# A nanobody against a PaaI family thioesterase

The target was a PaaI family thioesterase from Bacillota. Its site ran along a helix spanning Q35 to R46, continued through the stretch from A48 to E58, and included L30 and R72.

Target sequence: MQWHVRRCERGWKLVSARFCACVRKGEKSLNEFEQRVEHFIALRTRAADTINAMVEMELVSADEESCTMTLRFPLRHWEMNPVGRTHGGILCTLLDMAMGGIAYACSDADFTPTIQMSVNFVKGSETGEDLYVKAVCDHCGSRMLMTRAVARLKPGDVVATAVGSYANNKKKAES

Starting nanobody: EVQLVESGGGVVQPGGSLRLSCVASRITSKRSVRAWYRQTPGNQRDWLATIAYSGLALYADSVKGRFTVSRDNAKNTVYLQMNSLRPEDTALYYCRDATRLYWGQGTLVTVSS

In silico complex, binder last:
């Protein structure tokens, strides 16, 4: 059965089993990947006082075809170690947020808990710098999501690299 | 600079309704995610509701069914409609930009007989 997408009075409607789109007039509808990216960002607001809520984070870009997400983290003083460099645990947190985020966005998981991470700390960073973390989901399995990330201050200026795996967890269908 | 201004607080009887507003008054990303919180003296801020640019809404269990979050993207405004208010809803209510760490002064809601 072949279908086409056709414009309707309030937007597009499904004319193909492969595509289901209905776009309201005056508003752009997000595809499922974009909705999952928005949900990833929104989840961090569910408490005022968790590390996810305290970390400043801005979405720079997300691309479904390459399963890639780039986040910007302005570095603040509270994130520093005693010698004024970004705490290694904070770097792990930022890398984990980015890799878990793209794992979630590119999958059908309800949540993506961290299974493991491995991080190479390449150079220091400090208060007032912007850290850009680019994360890629290389494998969207039914049970596991395999990711990698690079943290940079600018192109060619690597602060850390990481690989990580995340569980593809579903909420049970009972409520 | 982004500024968030909450308004619409006041005194209301139990069972009543109020509508809070949160206006962003600066040129910023219009695609920000906004969230509502409340705080009583001596306690942390409790999350109530979050709304994404698309209209995706999340609610805390404590307010689900009574509170509704909405937005007018043309006005950079987010609303919190509060129905069936109870004395325990008495608090200072805050709006936040979820993509960046901004807090306003809040707006006071008092629910009393």
């Amino acid at each position: 059965m072949q279908w086409h997408v056709r414009r309707c009075e309030r937007g597009w409607k499904l004319v193909s089993a492969r595509f289901c789109a209905c776009v309201r007039k005056g508003e752009k509808s997000l595809n499922e990947f974009e909705q999952r990216v928005e949900h990833f960002i929104a989840l961090r607001t569910r408490a005022a006082d968790t590390i996810n809520a305290m970390v400043e984070m801005e979405l720079v870009s997300a691309d479904e075809e390459s399963c890639t997400m780039t986040l910007r983290f302005p570095l603040r003083h509270w994130e520093m170690n005693p010698v004024g460099r970004t705490h290694g645990g904070i770097l792990c947190t930022l890398l984990d947020m980015a890799m878990g985020g793209i794992a979630y966005a590119c999958s059908d998981a309800d949540f993506t808990p961290t299974i493991q991470m491995s991080v190479n700390f390449v150079k220091g960073s400090e208060t007032g710098e912007d850290l850009y973390v680019k994360a890629v989901c290389d494998h969207c399995g039914s049970r596991m999501l395999m990711t990698r990330a690079v943290a940079r201050l600018k192109p060619g200026d690597v602060v850390a690299t990481a690989v990580g795996s995340y569980a593809n967890n579903k909420k049970k269908a009972e409520s | 600079e982004v500024q968030l201004v909450e308004s619409g607080g006041g005194v209301v009887q139990p069972g009543g309704s109020l509508r809070l507003s949160c206006v962003a008054s600066r040129i910023t990303s219009k695609r920000s995610v906004r969230a509502w919180y409340r705080q009583t003296p001596g306690n942390q801020r409790d999350w109530l509701a979050t709304i994404a640019y698309s209209g995706l809404a999340l609610y805390a269990d404590s307010v689900k069914g009574r509170f509704t979050v909405s937005r007018d993207n043309a006005k950079n405004t987010v609303y919190l409609q509060m129905n069936s208010l109870r004395p325990e809803d008495t608090a200072l209510y805050y709006c936040r930009d979820a993509t960046r760490l901004y807090w306003g002064q809040g707006t006071l809601v008092t629910v009393s007989s």

Numbering is sequential along each chain, with no antibody scheme applied. Structures and outcomes alike were computed, so experiments might tell a different story. Each design made replacements in the best nanobody so far, the template, and was compared with it.

## CDR1 and CDR2 along the helix

We began with V33D, in CDR1, where valine rested against target I41 and A42. Predicted binding was much weaker, and no reliable pose emerged. Burying a charge against these nonpolar side chains was probably costly.

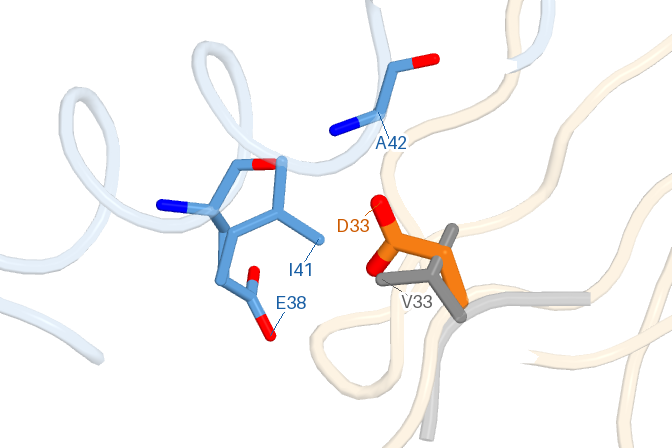
V33D overlaid on the template's pose near target E38, I41 and A42, with the old side chain gray, the new one orange and target residues blue. These views use one predicted model apiece and draw its polar contacts as dashes; the text counts only contacts that most of the models share.

Y53V/L56W/L58R changed CDR2, where Y53 grazed target E38, L56 lay against target H39, and L58 covered target H39 and A42. This was a far poorer predicted binder, with no settled placement. Bulk or charge may have disrupted the leucines' packing, though no single replacement could be blamed.

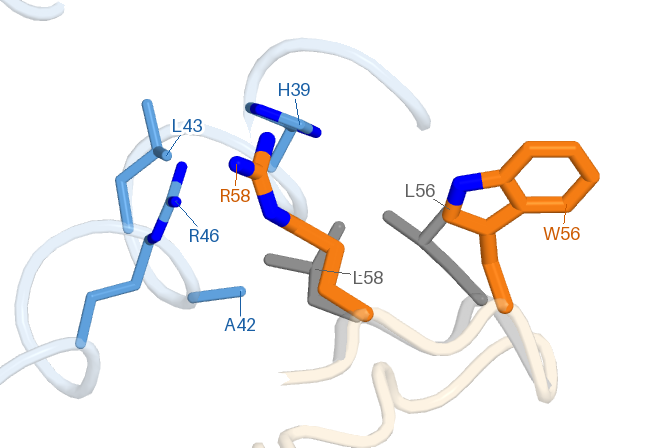
L56W and L58R overlaid on the template's pose, by target H39, A42, L43 and R46.

Y53H exchanged only the tyrosine that grazed target E38. Predicted binding was essentially unchanged, and the template stayed. Histidine made equally faint contact, suggesting that neither ring contributed much.

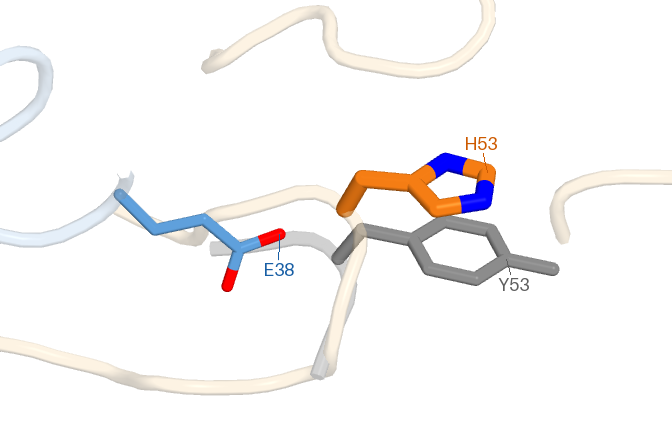
Y53H beside target E38.

V33L/L58V/A98H altered the valine on target I41 and A42, the leucine on target H39 and A42, and a CDR3 alanine that touched target T45 and hydrogen-bonded through its backbone to target R44. The design was predicted to bind far more weakly and lacked a dependable pose. Resizing these side chains together may have spoiled a close fit.

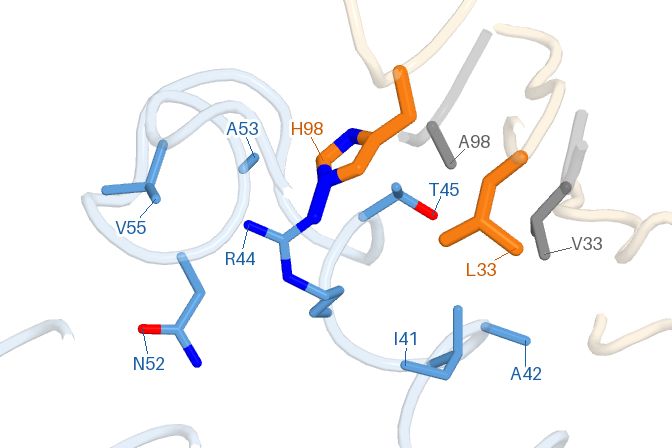
A98H and V33L, with target I41, A42, R44 and T45 among the residues drawn.

## Around CDR3 and the interface edges

R96K replaced a CDR3 arginine that hydrogen-bonded to the backbone of target A53 but sat near the like charge of target R44. Predicted binding improved, and this became the template. Lysine only brushed A53 and was no longer close to R44. Binder L58 gained contact with target L43, while binder R100 was no longer close to target R72. Reduced repulsion plausibly outweighed the lost hydrogen bond.

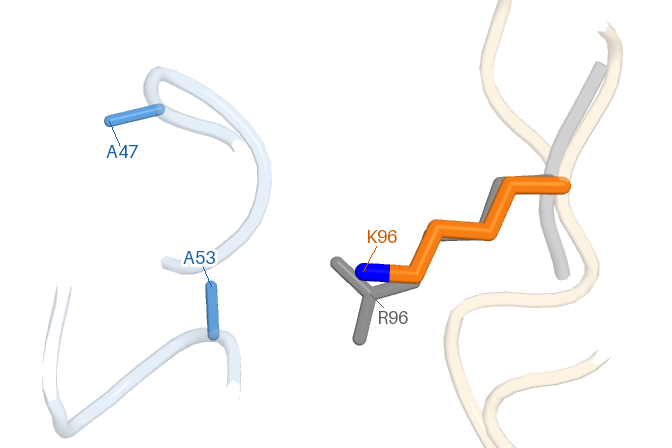
R96K near target A47 and A53.

Next came L101D, at a CDR3 leucine lying against target E56. Predicted binding was sharply reduced. Aspartate scarcely reached target M54 and E56, and the nanobody shifted: its T99 gained a backbone hydrogen bond to target M57, but its L56 and L58 lost target H39 and L43, respectively. Lost nonpolar surface and repulsion from E56 were likely causes.

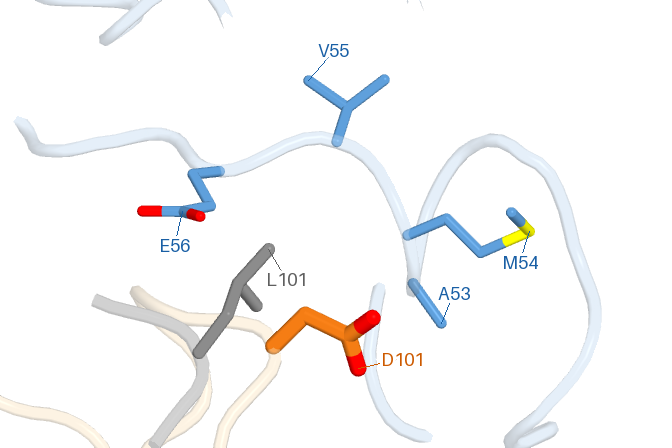
L101D beside target A53, M54, V55 and E56.

S54H changed a CDR2 serine that touched target L30 and hydrogen-bonded to target E38. It was predicted to be very harmful. Histidine packed against both and formed a backbone hydrogen bond to E38, but the side-chain bond was gone. That loss or the rigid ring's shape might have mattered, though the contacts hardly explained so large a drop.

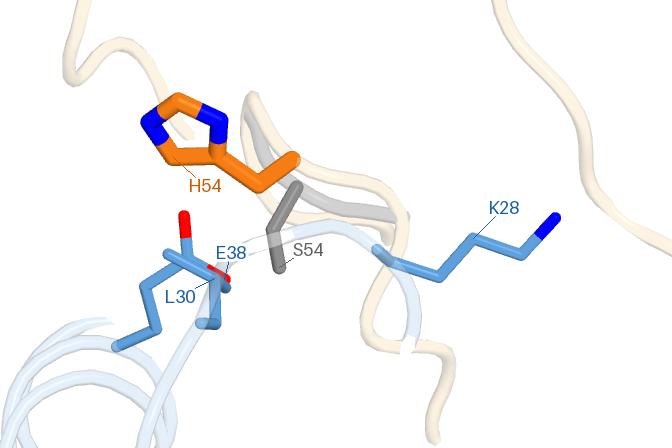
S54H with target K28, L30 and E38.

L101A shortened the leucine on target E56. Predicted binding was weaker. Alanine still touched E56, and binder V33 and T99 gained contact with target I41 and M57, respectively, while binder L58 lost target L43. A methyl group presumably filled the space less well than leucine.

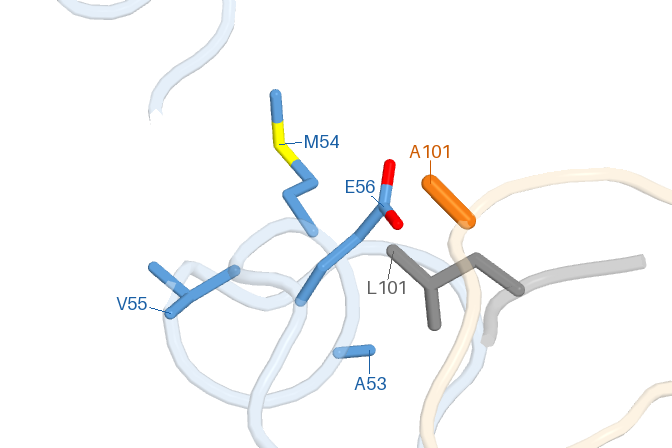
L101A next to target A53, M54, V55 and E56.

T99H replaced a CDR3 threonine resting on target E58. The result was a poorer predicted binder. Yet histidine packed against target M57 and E58 and hydrogen-bonded to the M57 backbone, while binder V33 gained target I41. These added contacts left the decline unexplained.

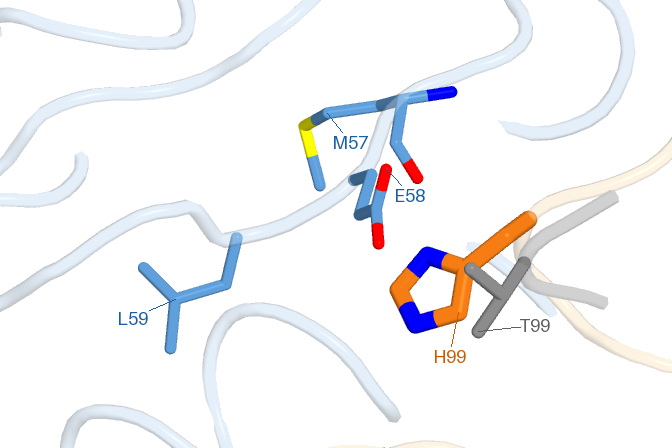
T99H alongside target M57, E58 and L59.

## The helix face and its flanks

T50Q lengthened a CDR2 threonine that packed against target A42 and T45 and hydrogen-bonded to T45. Predicted binding fell steeply, leaving no trustworthy pose. Glutamine can also form hydrogen bonds, but was probably too long for this spot.

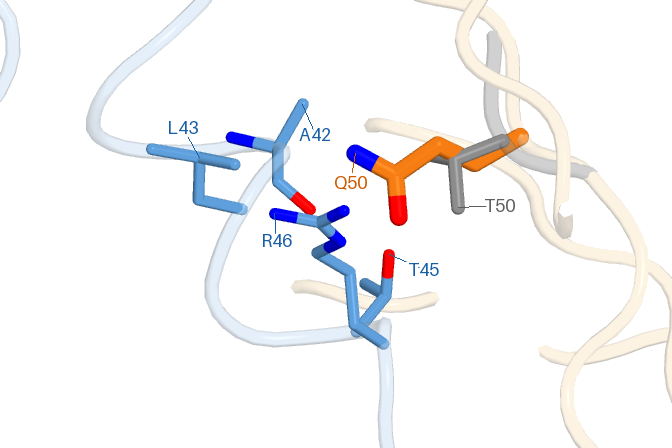
T50Q overlaid on the template's pose, facing target A42, L43, T45 and R46.

R31N/L56E/K96F touched every CDR. Binder R31 had leaned on target L59, binder L56 on target E38 and H39, and binder K96 lightly on target A53. The combination was predicted to bind much more weakly, and its placement was uncertain. A new glutamate beside E38 was one suspect, but it was not tested alone.

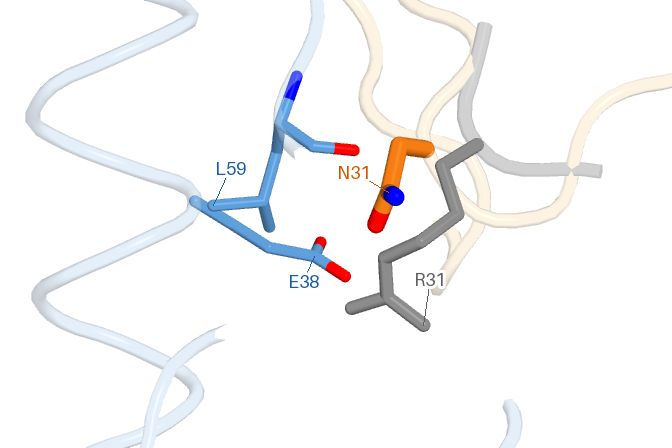
R31N overlaid on the template's pose, with target E38 and L59.

T50Y put an aromatic ring in place of the threonine nestled against target A42 and T45. Predicted binding was far weaker, without a credible pose. As with glutamine, the likeliest explanation was too little room for a larger side chain.

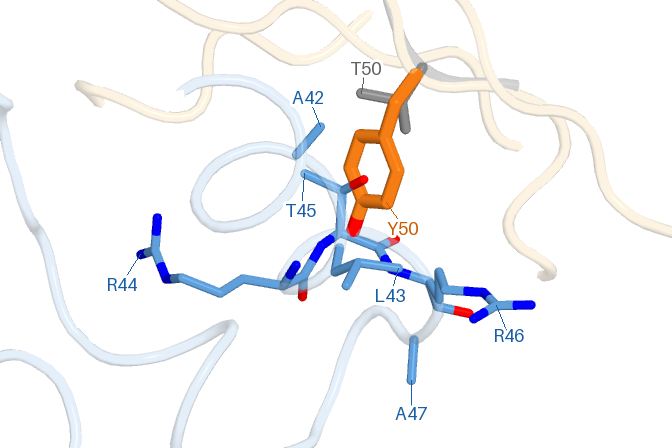
T50Y overlaid on the template's pose, against target residues A42 through A47.

S54N/G55N/A98Y replaced the serine contacting target L30 and E38, a glycine with no consistent partner, and the alanine now skimming target R44 and T45. This was a much poorer predicted binder, and the complex remained unresolved. Tyrosine may have crowded the helix, although the asparagines could also have contributed.

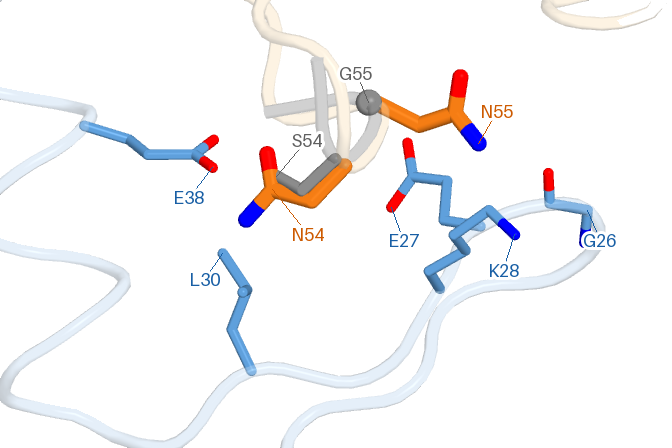
S54N and G55N overlaid on the template's pose, near target K28, L30 and E38.

L101K offered a positive charge where leucine met target E56. Predicted binding was greatly reduced, and no convincing pose was found. Despite the chance of a salt bridge, lysine fared badly, as aspartate had, suggesting that the position needed nonpolar bulk.

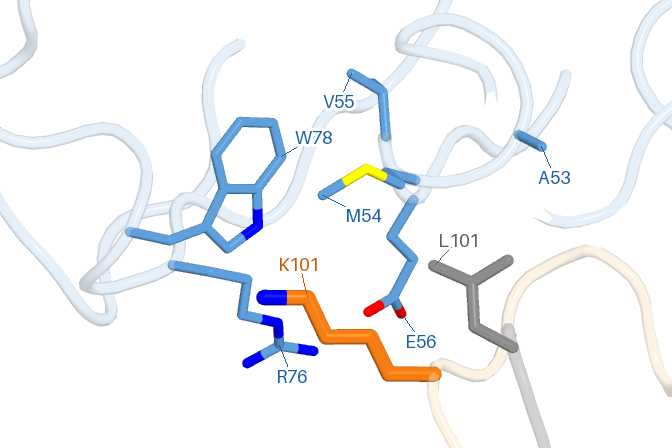
L101K overlaid on the template's pose, near target M54, V55, E56, R76 and W78.

## The CDR loops in combination

Y53R/S54G/A98F changed the tyrosine grazing target E38, the serine on target L30 and E38, and the alanine beside target R44 and T45. The design was predicted to bind far more weakly. It adopted a different pose, with binder R53 hydrogen-bonded to the backbone of target D108 and A109, and binder G54 to target K171. Binder F98 lay on target Q35, R36 and H39, its backbone bonded to R36. Perhaps its ring could not fit the original arrangement.

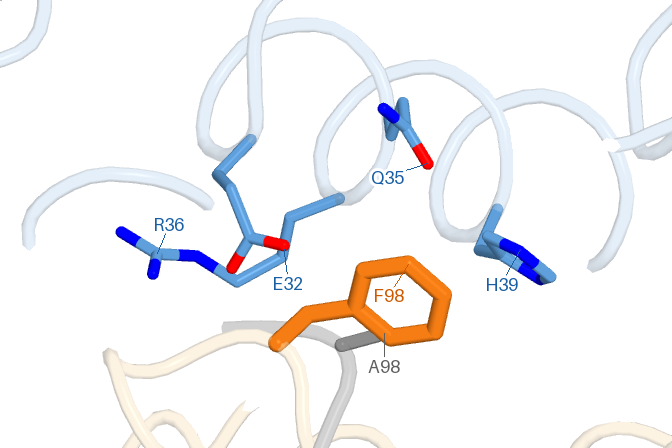
A98F by target E32, Q35, R36 and H39, with the old binder overlaid on the new pose.

In S29L/T50I/L101R, the original residues lightly touched target E58, sat on target A42 and T45, and lay against target E56, respectively. Together the replacements were predicted to be very harmful, and the pose was undetermined. Isoleucine removed a hydrogen-bonding hydroxyl and arginine again put charge at position 101; either might have been responsible.

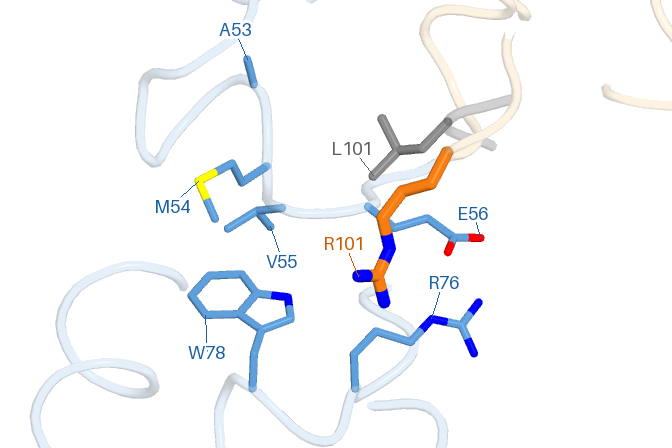
L101R overlaid on the template's pose, near target M54, V55, E56, R76 and W78.

Y53T/S54L/G55R rewrote the CDR2 tip, where tyrosine grazed target E38, serine contacted target L30 and E38, and glycine had no steady partner. Predicted binding was stronger, making this the new template. All three new residues hydrogen-bonded to E38 through their backbones, T53 added a side-chain bond, and L54 packed against L30 and E38. Binder V33 and A52 gained target I41 and binder L56 gained target Q35, while binder R31 lost target L59. The loop seemed to cradle the glutamate, with threonine perhaps taking over serine's bond, but the credit belonged to the set.

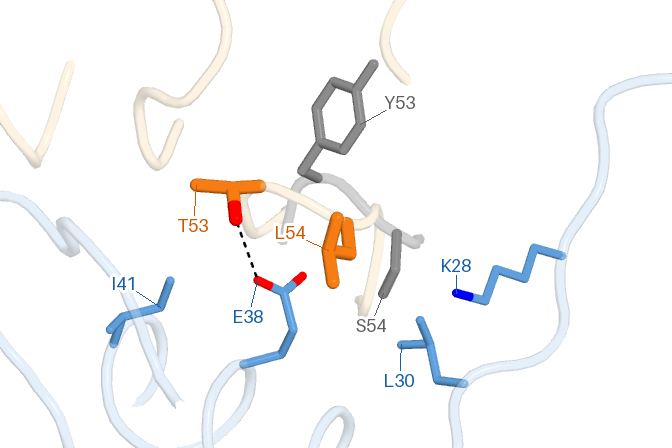
S54L and Y53T with target K28, L30, E38 and I41.

## The whole interface

The best design carried R96K and Y53T/S54L/G55R. It was predicted to bind far more tightly than the starting nanobody, with a confidently modelled interface.

Final nanobody: EVQLVESGGGVVQPGGSLRLSCVASRITSKRSVRAWYRQTPGNQRDWLATIATLRLALYADSVKGRFTVSRDNAKNTVYLQMNSLRPEDTALYYCKDATRLYWGQGTLVTVSS

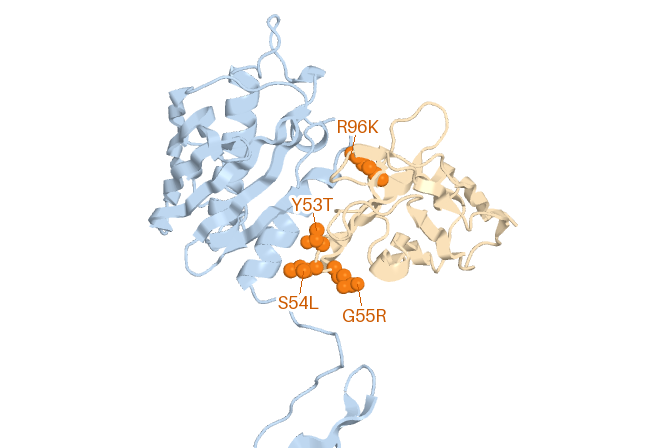
The final complex, with the target pale blue, the binder pale orange and side chains that differ from the start as orange spheres.

Along the target helix, the predictions favored compact side chains: binder V33 on I41, A35 on T45, and T50 on A42 and T45, where its hydroxyl made a hydrogen bond. Binder L58 covered target H39 and A42, while framework Y37, W47 and W103 enclosed target T45, R46 and A48. Target E38 was best served by backbone hydrogen bonds from binder positions 53 to 56, together with the hydroxyl of T53 and packing from L54.

In CDR3, the predictions favored lysine over arginine at 96, threonine over histidine at 99, and leucine at 101 against target M54, V55 and E56. Binder R100 was again near target R72 in the final model, a possible remaining source of repulsion.

They disfavored aspartate at 33, larger side chains at 50, histidine at 54, and charge or lost bulk at 101. Rings at 98 appeared only in combinations, all much poorer predicted binders, so alanine remained the safer choice there.